# Side-chain requirements of a minibinder against a putative aldolase

The target is a putative 4-hydroxy-4-methyl-2-oxoglutarate aldolase from Gaiella occulta, possibly a single domain of the protein. Its site spans several strands, a neighboring helix and the adjoining loops, with hydrophobic side chains set among charged ones.

Target sequence: MDARIRPMWPGARVSGRAFTVRTPPGQHPSVKEALEIAGPGDVIVIDGAGFLERALWGDRLSLRAQERGIVGIVVDGAVRDVALIEELGFPVFAVASIPTAPQTDLAGEVGTVIECGGRRVEPGDLVVGDADGVVVVPAAAVDDVLGRLPRVAPPAGG

The binder has 64 residues, arranged as two helices joined by a long loop.

Starting binder: MTFPEALEEMLEEMFEEMMSGEITDEHFYLVSPDPNKSEEENAKIALSVIRLLFKIEYEKRNNQ

Structure prediction before any mutation:
Amino acid sequence: MDARIRPMWPGARVSGRAFTVRTPPGQHPSVKEALEIAGPGDVIVIDGAGFLERALWGDRLSLRAQERGIVGIVVDGAVRDVALIEELGFPVFAVASIPTAPQTDLAGEVGTVIECGGRRVEPGDLVVGDADGVVVVPAAAVDDVLGRLPRVAPPAGG
Amino acid sequence: MTFPEALEEMLEEMFEEMMSGEITDEHFYLVSPDPNKSEEENAKIALSVIRLLFKIEYEKRNNQ
């Protein structure tokens, strides 16, 4: 994903399968819908159209997500409550923080192909992120790509 | 051989396979090629993404 997608607190790390959301600028009805459907091991990935004038996510949704086993969120947009989210230990990757609340007038879509941080994301894609950024592995490619992972024998550790 | 050393050897091998046409599966090109960049530059960008993925996966397997 583009360099503008950053961890919102130091040490945020995520690994999980994408649950996708597309939302109109500053609108969160489909964000809340995703929170009701996504489950254990999912990363919610939000195409917020890069709109930064309203937060799409905060501490209350983070707490709810943790309770559901959701392992993190990636937002092409803005979030709020970064200090409280850090205290929760919930991984959030986004473009910026802003205190302004979202609107509730327009629905988007969940479970579709989206673009987030300039990267195509499909439902079920592997999403991995740390201090250096976020990477996406196509669901169909996961076994082939990870099959090239070097095997480091533990000969020194025995 | 350490994991960092094994990782760099694998990435070099994959780069050579990409340049020779042995790797043609678009699955290994995890990002869309930039038409303003050479095939070599686009391959290096794809391998930088693979490097991050392999670091995180290795750490995940060793934190159990």

All structures and binding effects described here are inferred by computation, not observed experimentally. Each variant is built on the incumbent, the best design so far, and compared with it.

## The binder's helices and connecting loop

F54W/R61M scores far below the starting design. In helix 2, F54 lies against target V145, L146, R148, L149 and P150, and R61 against L149. The variant cannot be placed reliably on the target. Tryptophan may be too bulky here, although the loss of arginine could also contribute.

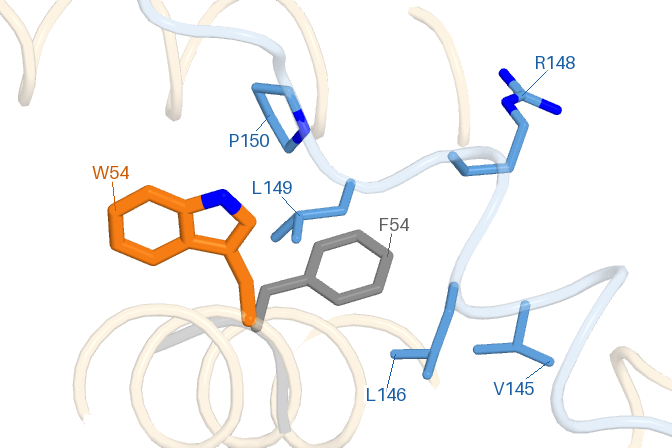
F54W beside target V145, L146, R148, L149 and P150, overlaid on the incumbent's pose, with the old side chain gray, the new one orange and target residues blue. In every panel, a dashed line is a polar contact in that particular model; the text follows the consensus of the predictions, so the two can differ.

L7F/F28L is a much poorer predicted binder. L7, in helix 1, only grazes target P150, whereas the loop residue F28 rests on D144, V145 and R148. No dependable pose emerges, perhaps because leucine covers less of this surface than the ring does.

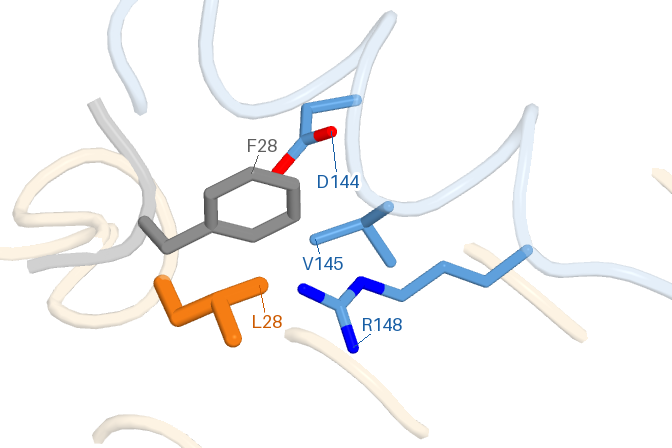
F28L with target D144, V145 and R148.

F15Y/H27E is computed to be strongly unfavorable. F15, in helix 1, has no consistent target contact, while H27, in the loop, meets target A140 and A141. The variant's placement is uncertain. Glutamate could be repelled by nearby target D144, or the new hydroxyl could disturb the binder's own packing.

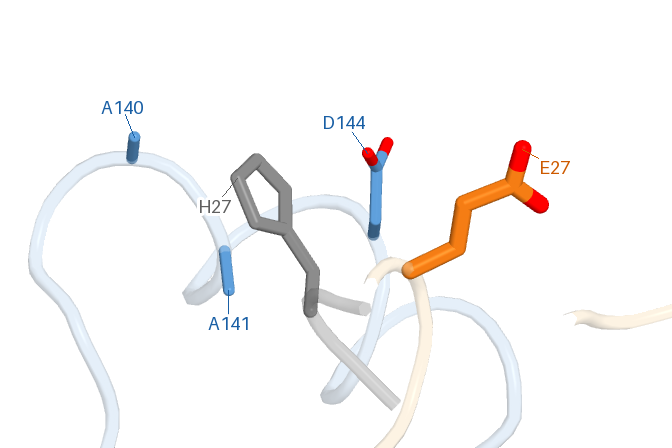
H27E overlaid on the incumbent's pose, near target A140, A141 and D144.

On its own, E59K is far inferior by the score. E59, in helix 2, forms a salt bridge with target R13. Lysine substitutes a like charge for that attraction, which plausibly explains why no reliable complex is modelled.

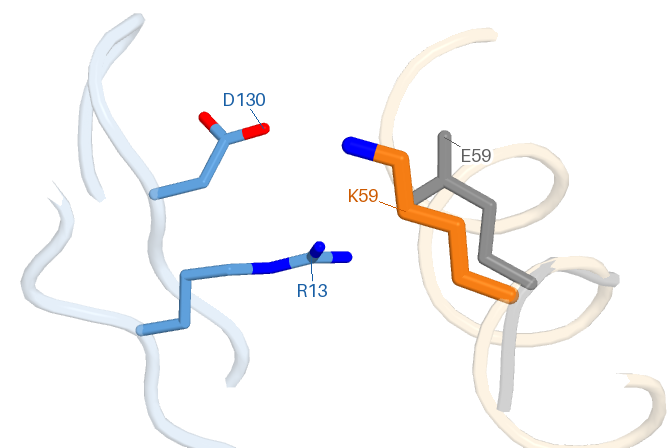
E59K overlaid on the incumbent's pose, near target R13 and D130.

## Helix 2 and the target's strands

E17R/L53E scores far below the incumbent and lacks a convincing pose. Either substitution could be responsible. The first reverses the charge of a helix 1 residue paired with target R148, and the second puts a carboxylate where leucine lies among target V128, V137 and L146.

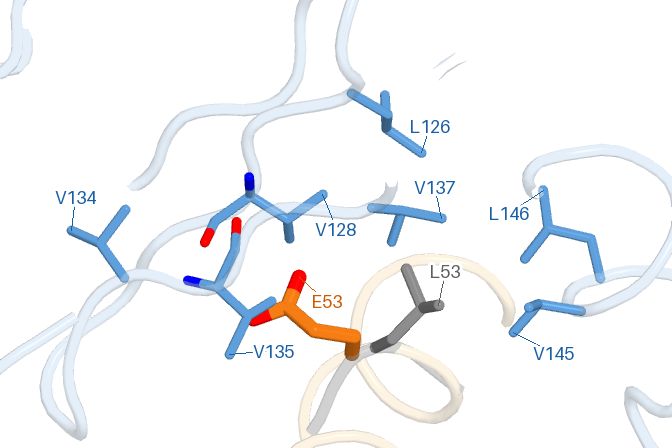
L53E overlaid on the incumbent's pose, amid target residues including V128, V137 and L146.

K55Y/K60H is also a much poorer predicted binder. These helix 2 lysines only brush target D132 and S15, respectively, and such light contacts do not explain the loss of a dependable pose. Removing positive charge near an acidic target loop may play a part.

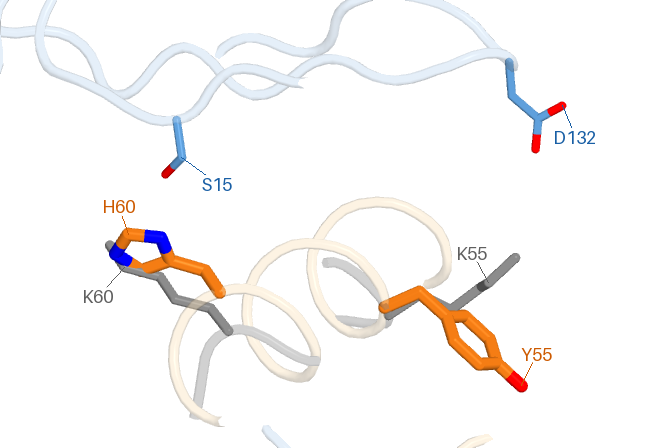
K55Y and K60H overlaid on the incumbent's pose, near target D132 and S15.

For I56M/E57D, the computed effect is strongly unfavorable. I56 sits on target V128, G129 and D130, and E57 on L146. The variant has no trustworthy placement. Methionine gives up a compact, branched shape, while aspartate has less reach and less tendency to form helix, so either could weaken the fit.

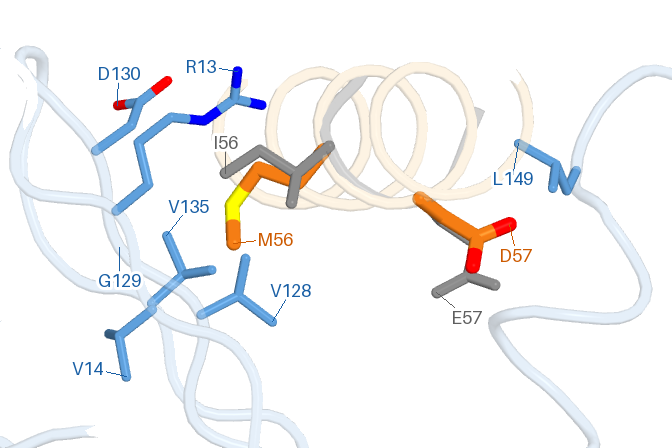
I56M and E57D overlaid on the incumbent's pose, with target residues including V128, G129, D130 and L149.

L53W is inferior by the score, and its pose is unresolved. Tryptophan preserves hydrophobicity where leucine meets target V128, V137 and L146, but adds considerable volume. Together with the glutamate variant, this suggests a site suited to a medium-sized nonpolar side chain.

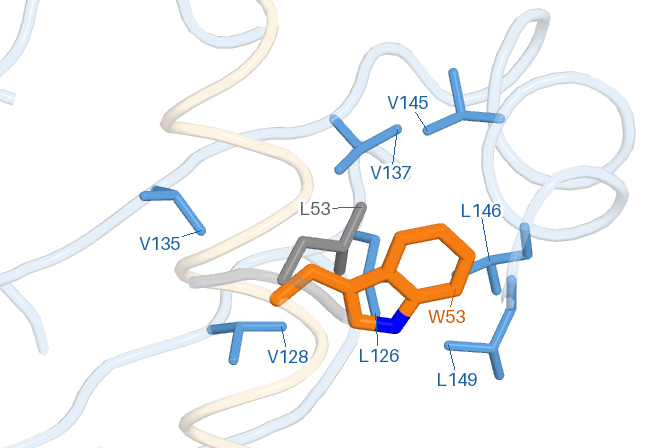
L53W overlaid on the incumbent's pose, amid target residues including V128, V137 and L146.

## The margins of the interface

I23L scores above the starting design and becomes the incumbent. This loop position grazes target R148 both before and after, so the contacts do not account for the gain. The different branching of leucine may suit the loop's conformation.

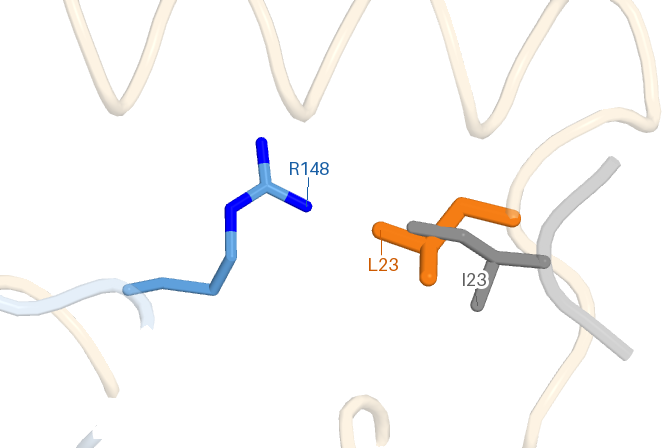
I23L beside target R148.

E13K/L52F is a much better predicted binder, and both substitutions are carried forward. In helix 1, position 13 loses its faint contact with target R148. In helix 2, L52 rests on target V135, whereas F52 also reaches V128, G129, D130 and D132.

The broader coverage of the ring is a plausible cause, though it is not tested alone. The gain comes despite lost contacts between binder F3, L30 and K55 and target V152, R119 and D130, respectively, and despite binder R61 approaching the like-charged target R151.

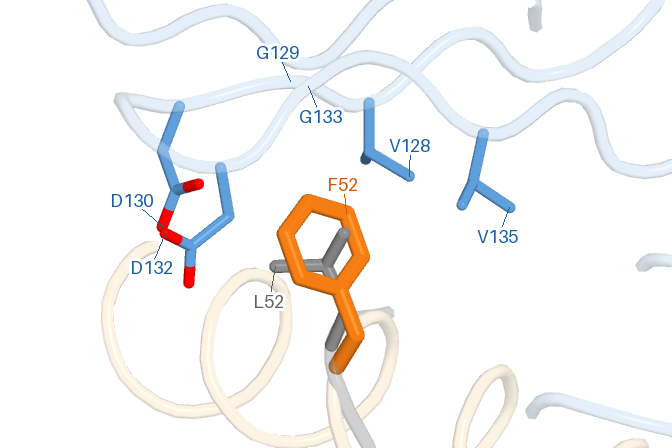
L52F with target V128, G129, D130, D132, G133 and V135.

I45A/N63G is far superior by the score and supplies the next incumbent. Neither original residue contacts the target consistently. A45, in helix 2, now brushes target D132, while G63, near the C terminus, still has no steady partner.

The binder also shifts. Its D25 leaves the like-charged target D144 and forms a salt bridge with R119, its F28 gains V135, and its F3 regains V152, while its H27 gives up packing on A141 and a hydrogen bond to D144. The smaller side chain at 45 may permit this seating, but the two substitutions are not separated.

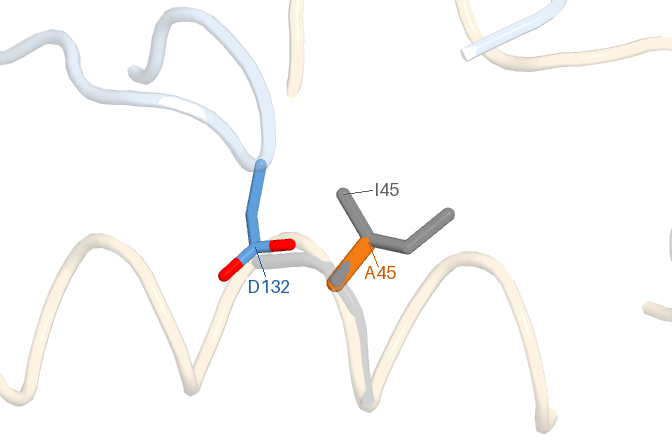
I45A near target D132, with the previous binder overlaid on the new pose.

E57M scores far below this incumbent. Glutamate lies along target L146 and L149, whereas methionine contacts L126 and L146. The pose shifts: binder H27 recovers its earlier contacts, but D25 exchanges its salt bridge for proximity to target D144, and F28 loses V135 and V137. Added hydrophobicity thus appears to favor a less suitable seating.

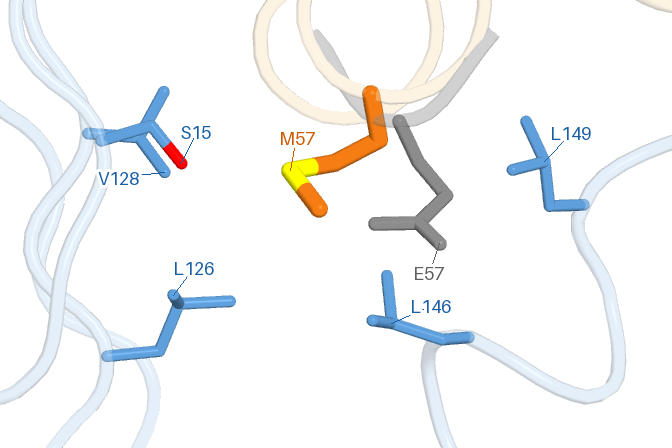
E57M near target S15, L126, V128, L146 and L149, with the previous binder overlaid on the new pose.

## The binder's loop and its surroundings

V31L/F52E is computed to be strongly unfavorable, with no reliable pose. In the incumbent, V31 contacts target R119 and V134 and makes a backbone hydrogen bond with V134, while F52 now covers R13 and V128. Leucine is less suited to strand-like pairing than valine, and glutamate, although it might pair with R13, cannot replace the ring's nonpolar surface.

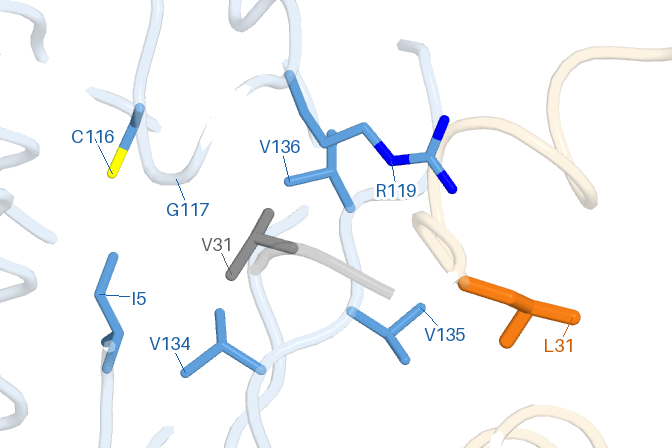
V31L overlaid on the incumbent's pose, with target residues including R119 and V134.

M10A/H27M is far inferior by the score. In helix 1, alanine retains methionine's contact with target P150 but loses R148. Position 27 goes from light contacts to firmer packing on target D144, V145 and R148.

The binder shifts, and its L30 gains target V137 while its F52 and L53 gain V135. However, the D25 salt bridge and the packing of F28 on target V135 and V137 disappear, as with E57M, which suggests that this loop arrangement matters more than the contacts gained.

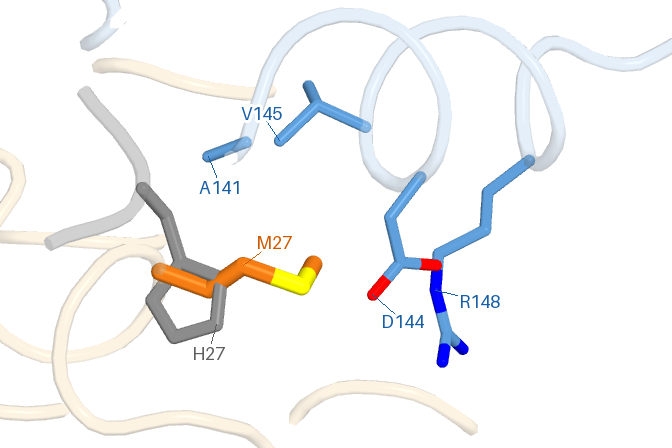
H27M with target A141, D144, V145 and R148.

Y29E/S32D yields a much poorer predicted binder that cannot be placed with confidence. Y29 lies on target R119, V136 and P138, bonds to the backbone of R120, and pairs backbone to backbone with V136. S32 contacts target R4 and hydrogen-bonds to the backbones of I5 and G117. Despite the nearby arginines, carboxylates probably cannot reproduce this combination of ring packing and hydrogen bonding.

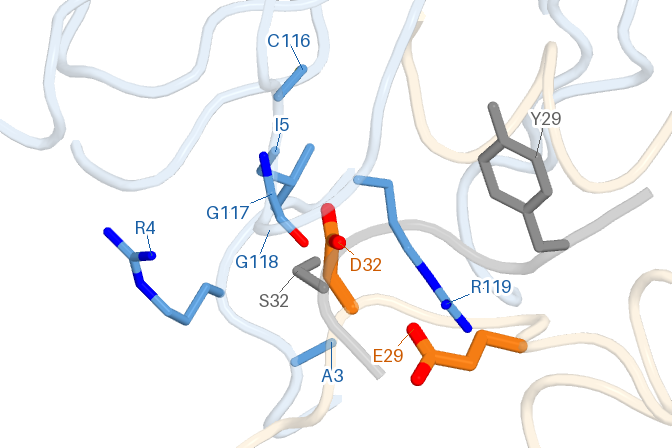
Y29E and S32D overlaid on the incumbent's pose, with target residues including R4, I5, G117 and R119.

L23K/P33Y scores far below the incumbent, and its pose is uncertain. L23 by now rests on target R148, where lysine would introduce a like charge. P33 only skims target G117, but its ring may hold the loop in shape.

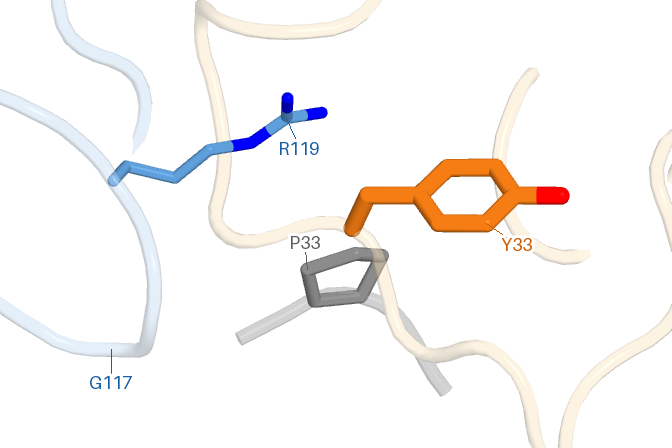
P33Y overlaid on the incumbent's pose, near target G117 and R119.

The computed effect of M10F/L23M is likewise strongly unfavorable, with no dependable complex. Both original residues lie against target R148, and M10 also meets P150. Since the replacements remain nonpolar, shape is the likelier problem, though neither can be singled out.

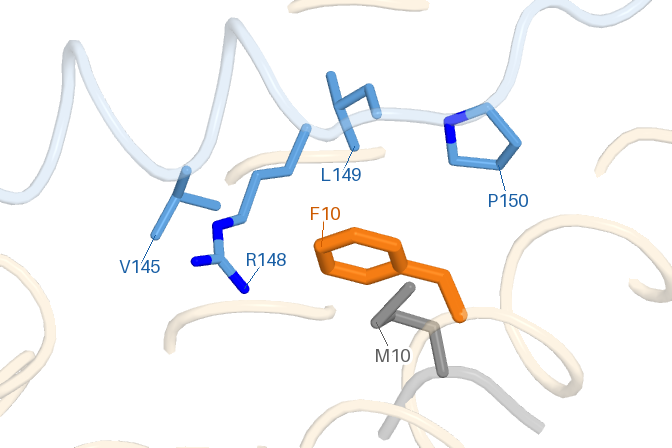
M10F with target V145, R148, L149 and P150.

D34K/A46V is inferior by the score. D34, in the loop, has no steady target contact, whereas K34 lies against the like-charged target R4. In helix 2, valine firms up alanine's slight contact with target V135. Binder F28 trades V135 for V145, V31 loses R119, and S32 gains a hydrogen bond to the backbone of target A3. Repulsion or crowding could outweigh the added contacts.

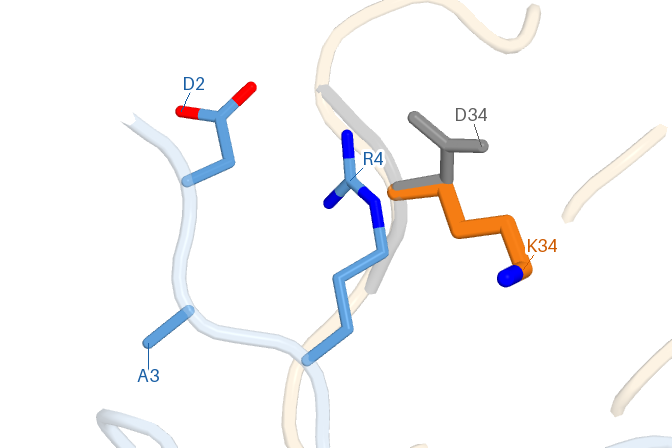
D34K near target D2, A3 and R4.

F28D/V31W scores far below the incumbent and has no convincing placement. Aspartate puts a charge where F28 covers target V135 and V137, and tryptophan adds bulk where V31 pairs with V134. Both variants at each position are consistent with a preference for the original residue, although none isolates it.

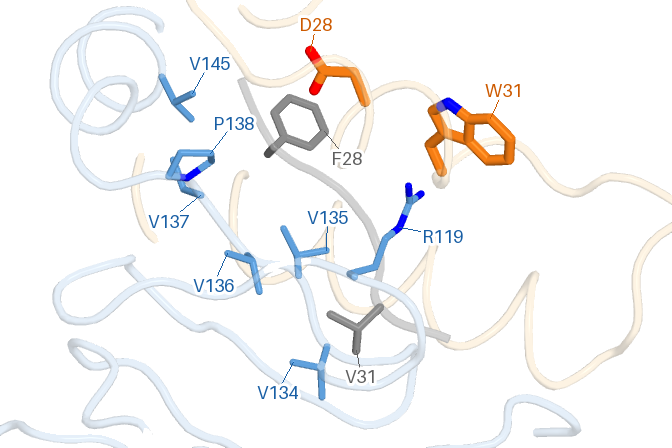
F28D and V31W overlaid on the incumbent's pose, with target residues including R119, V134, V135 and V137.

## The interface as a whole

The best design carries E13K/I23L/I45A/L52F/N63G. It is a much better predicted binder than the start, and its interface is modelled with confidence.

Final binder: MTFPEALEEMLEKMFEEMMSGELTDEHFYLVSPDPNKSEEENAKAALSVIRFLFKIEYEKRNGQ

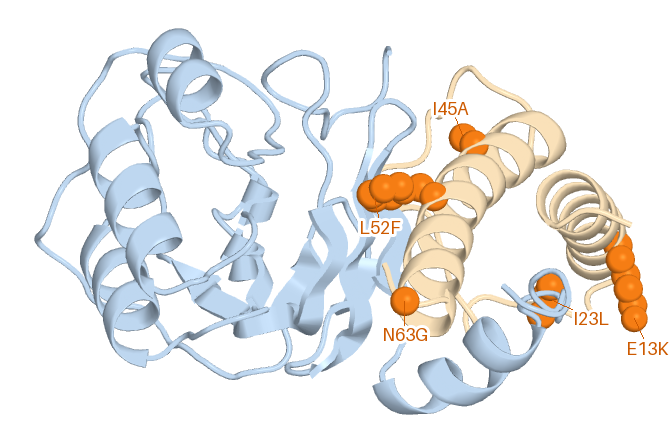
The final complex, with the target pale blue, the binder pale orange and the substituted side chains as orange spheres.

The predictions favor a nonpolar face on binder helix 2: an aromatic ring at 52 over target R13 and V128, leucine at 53 among L126, V128 and L146, and phenylalanine at 54 against the target helix. Beside these they favor glutamate at 57 and 59, and a small residue at 45, which is tested only together with N63G. Around target R148, the preferred binder arrangement combines M10, M14 and L23 with the salt bridge from E17.

In the binder's loop, the predictions favor an acid at 25 facing target R119, aromatic rings at 28 and 29, and compact valine and serine at 31 and 32, with backbone pairing to target V136, V134 and G117. Evidence for most of these positions comes from paired substitutions. The changes to avoid, on these predictions, are tryptophan in closely fitted positions, carboxylates on the hydrophobic patch, positive charges beside target arginines, and extra nonpolar contacts that draw the loop away from the target's strands.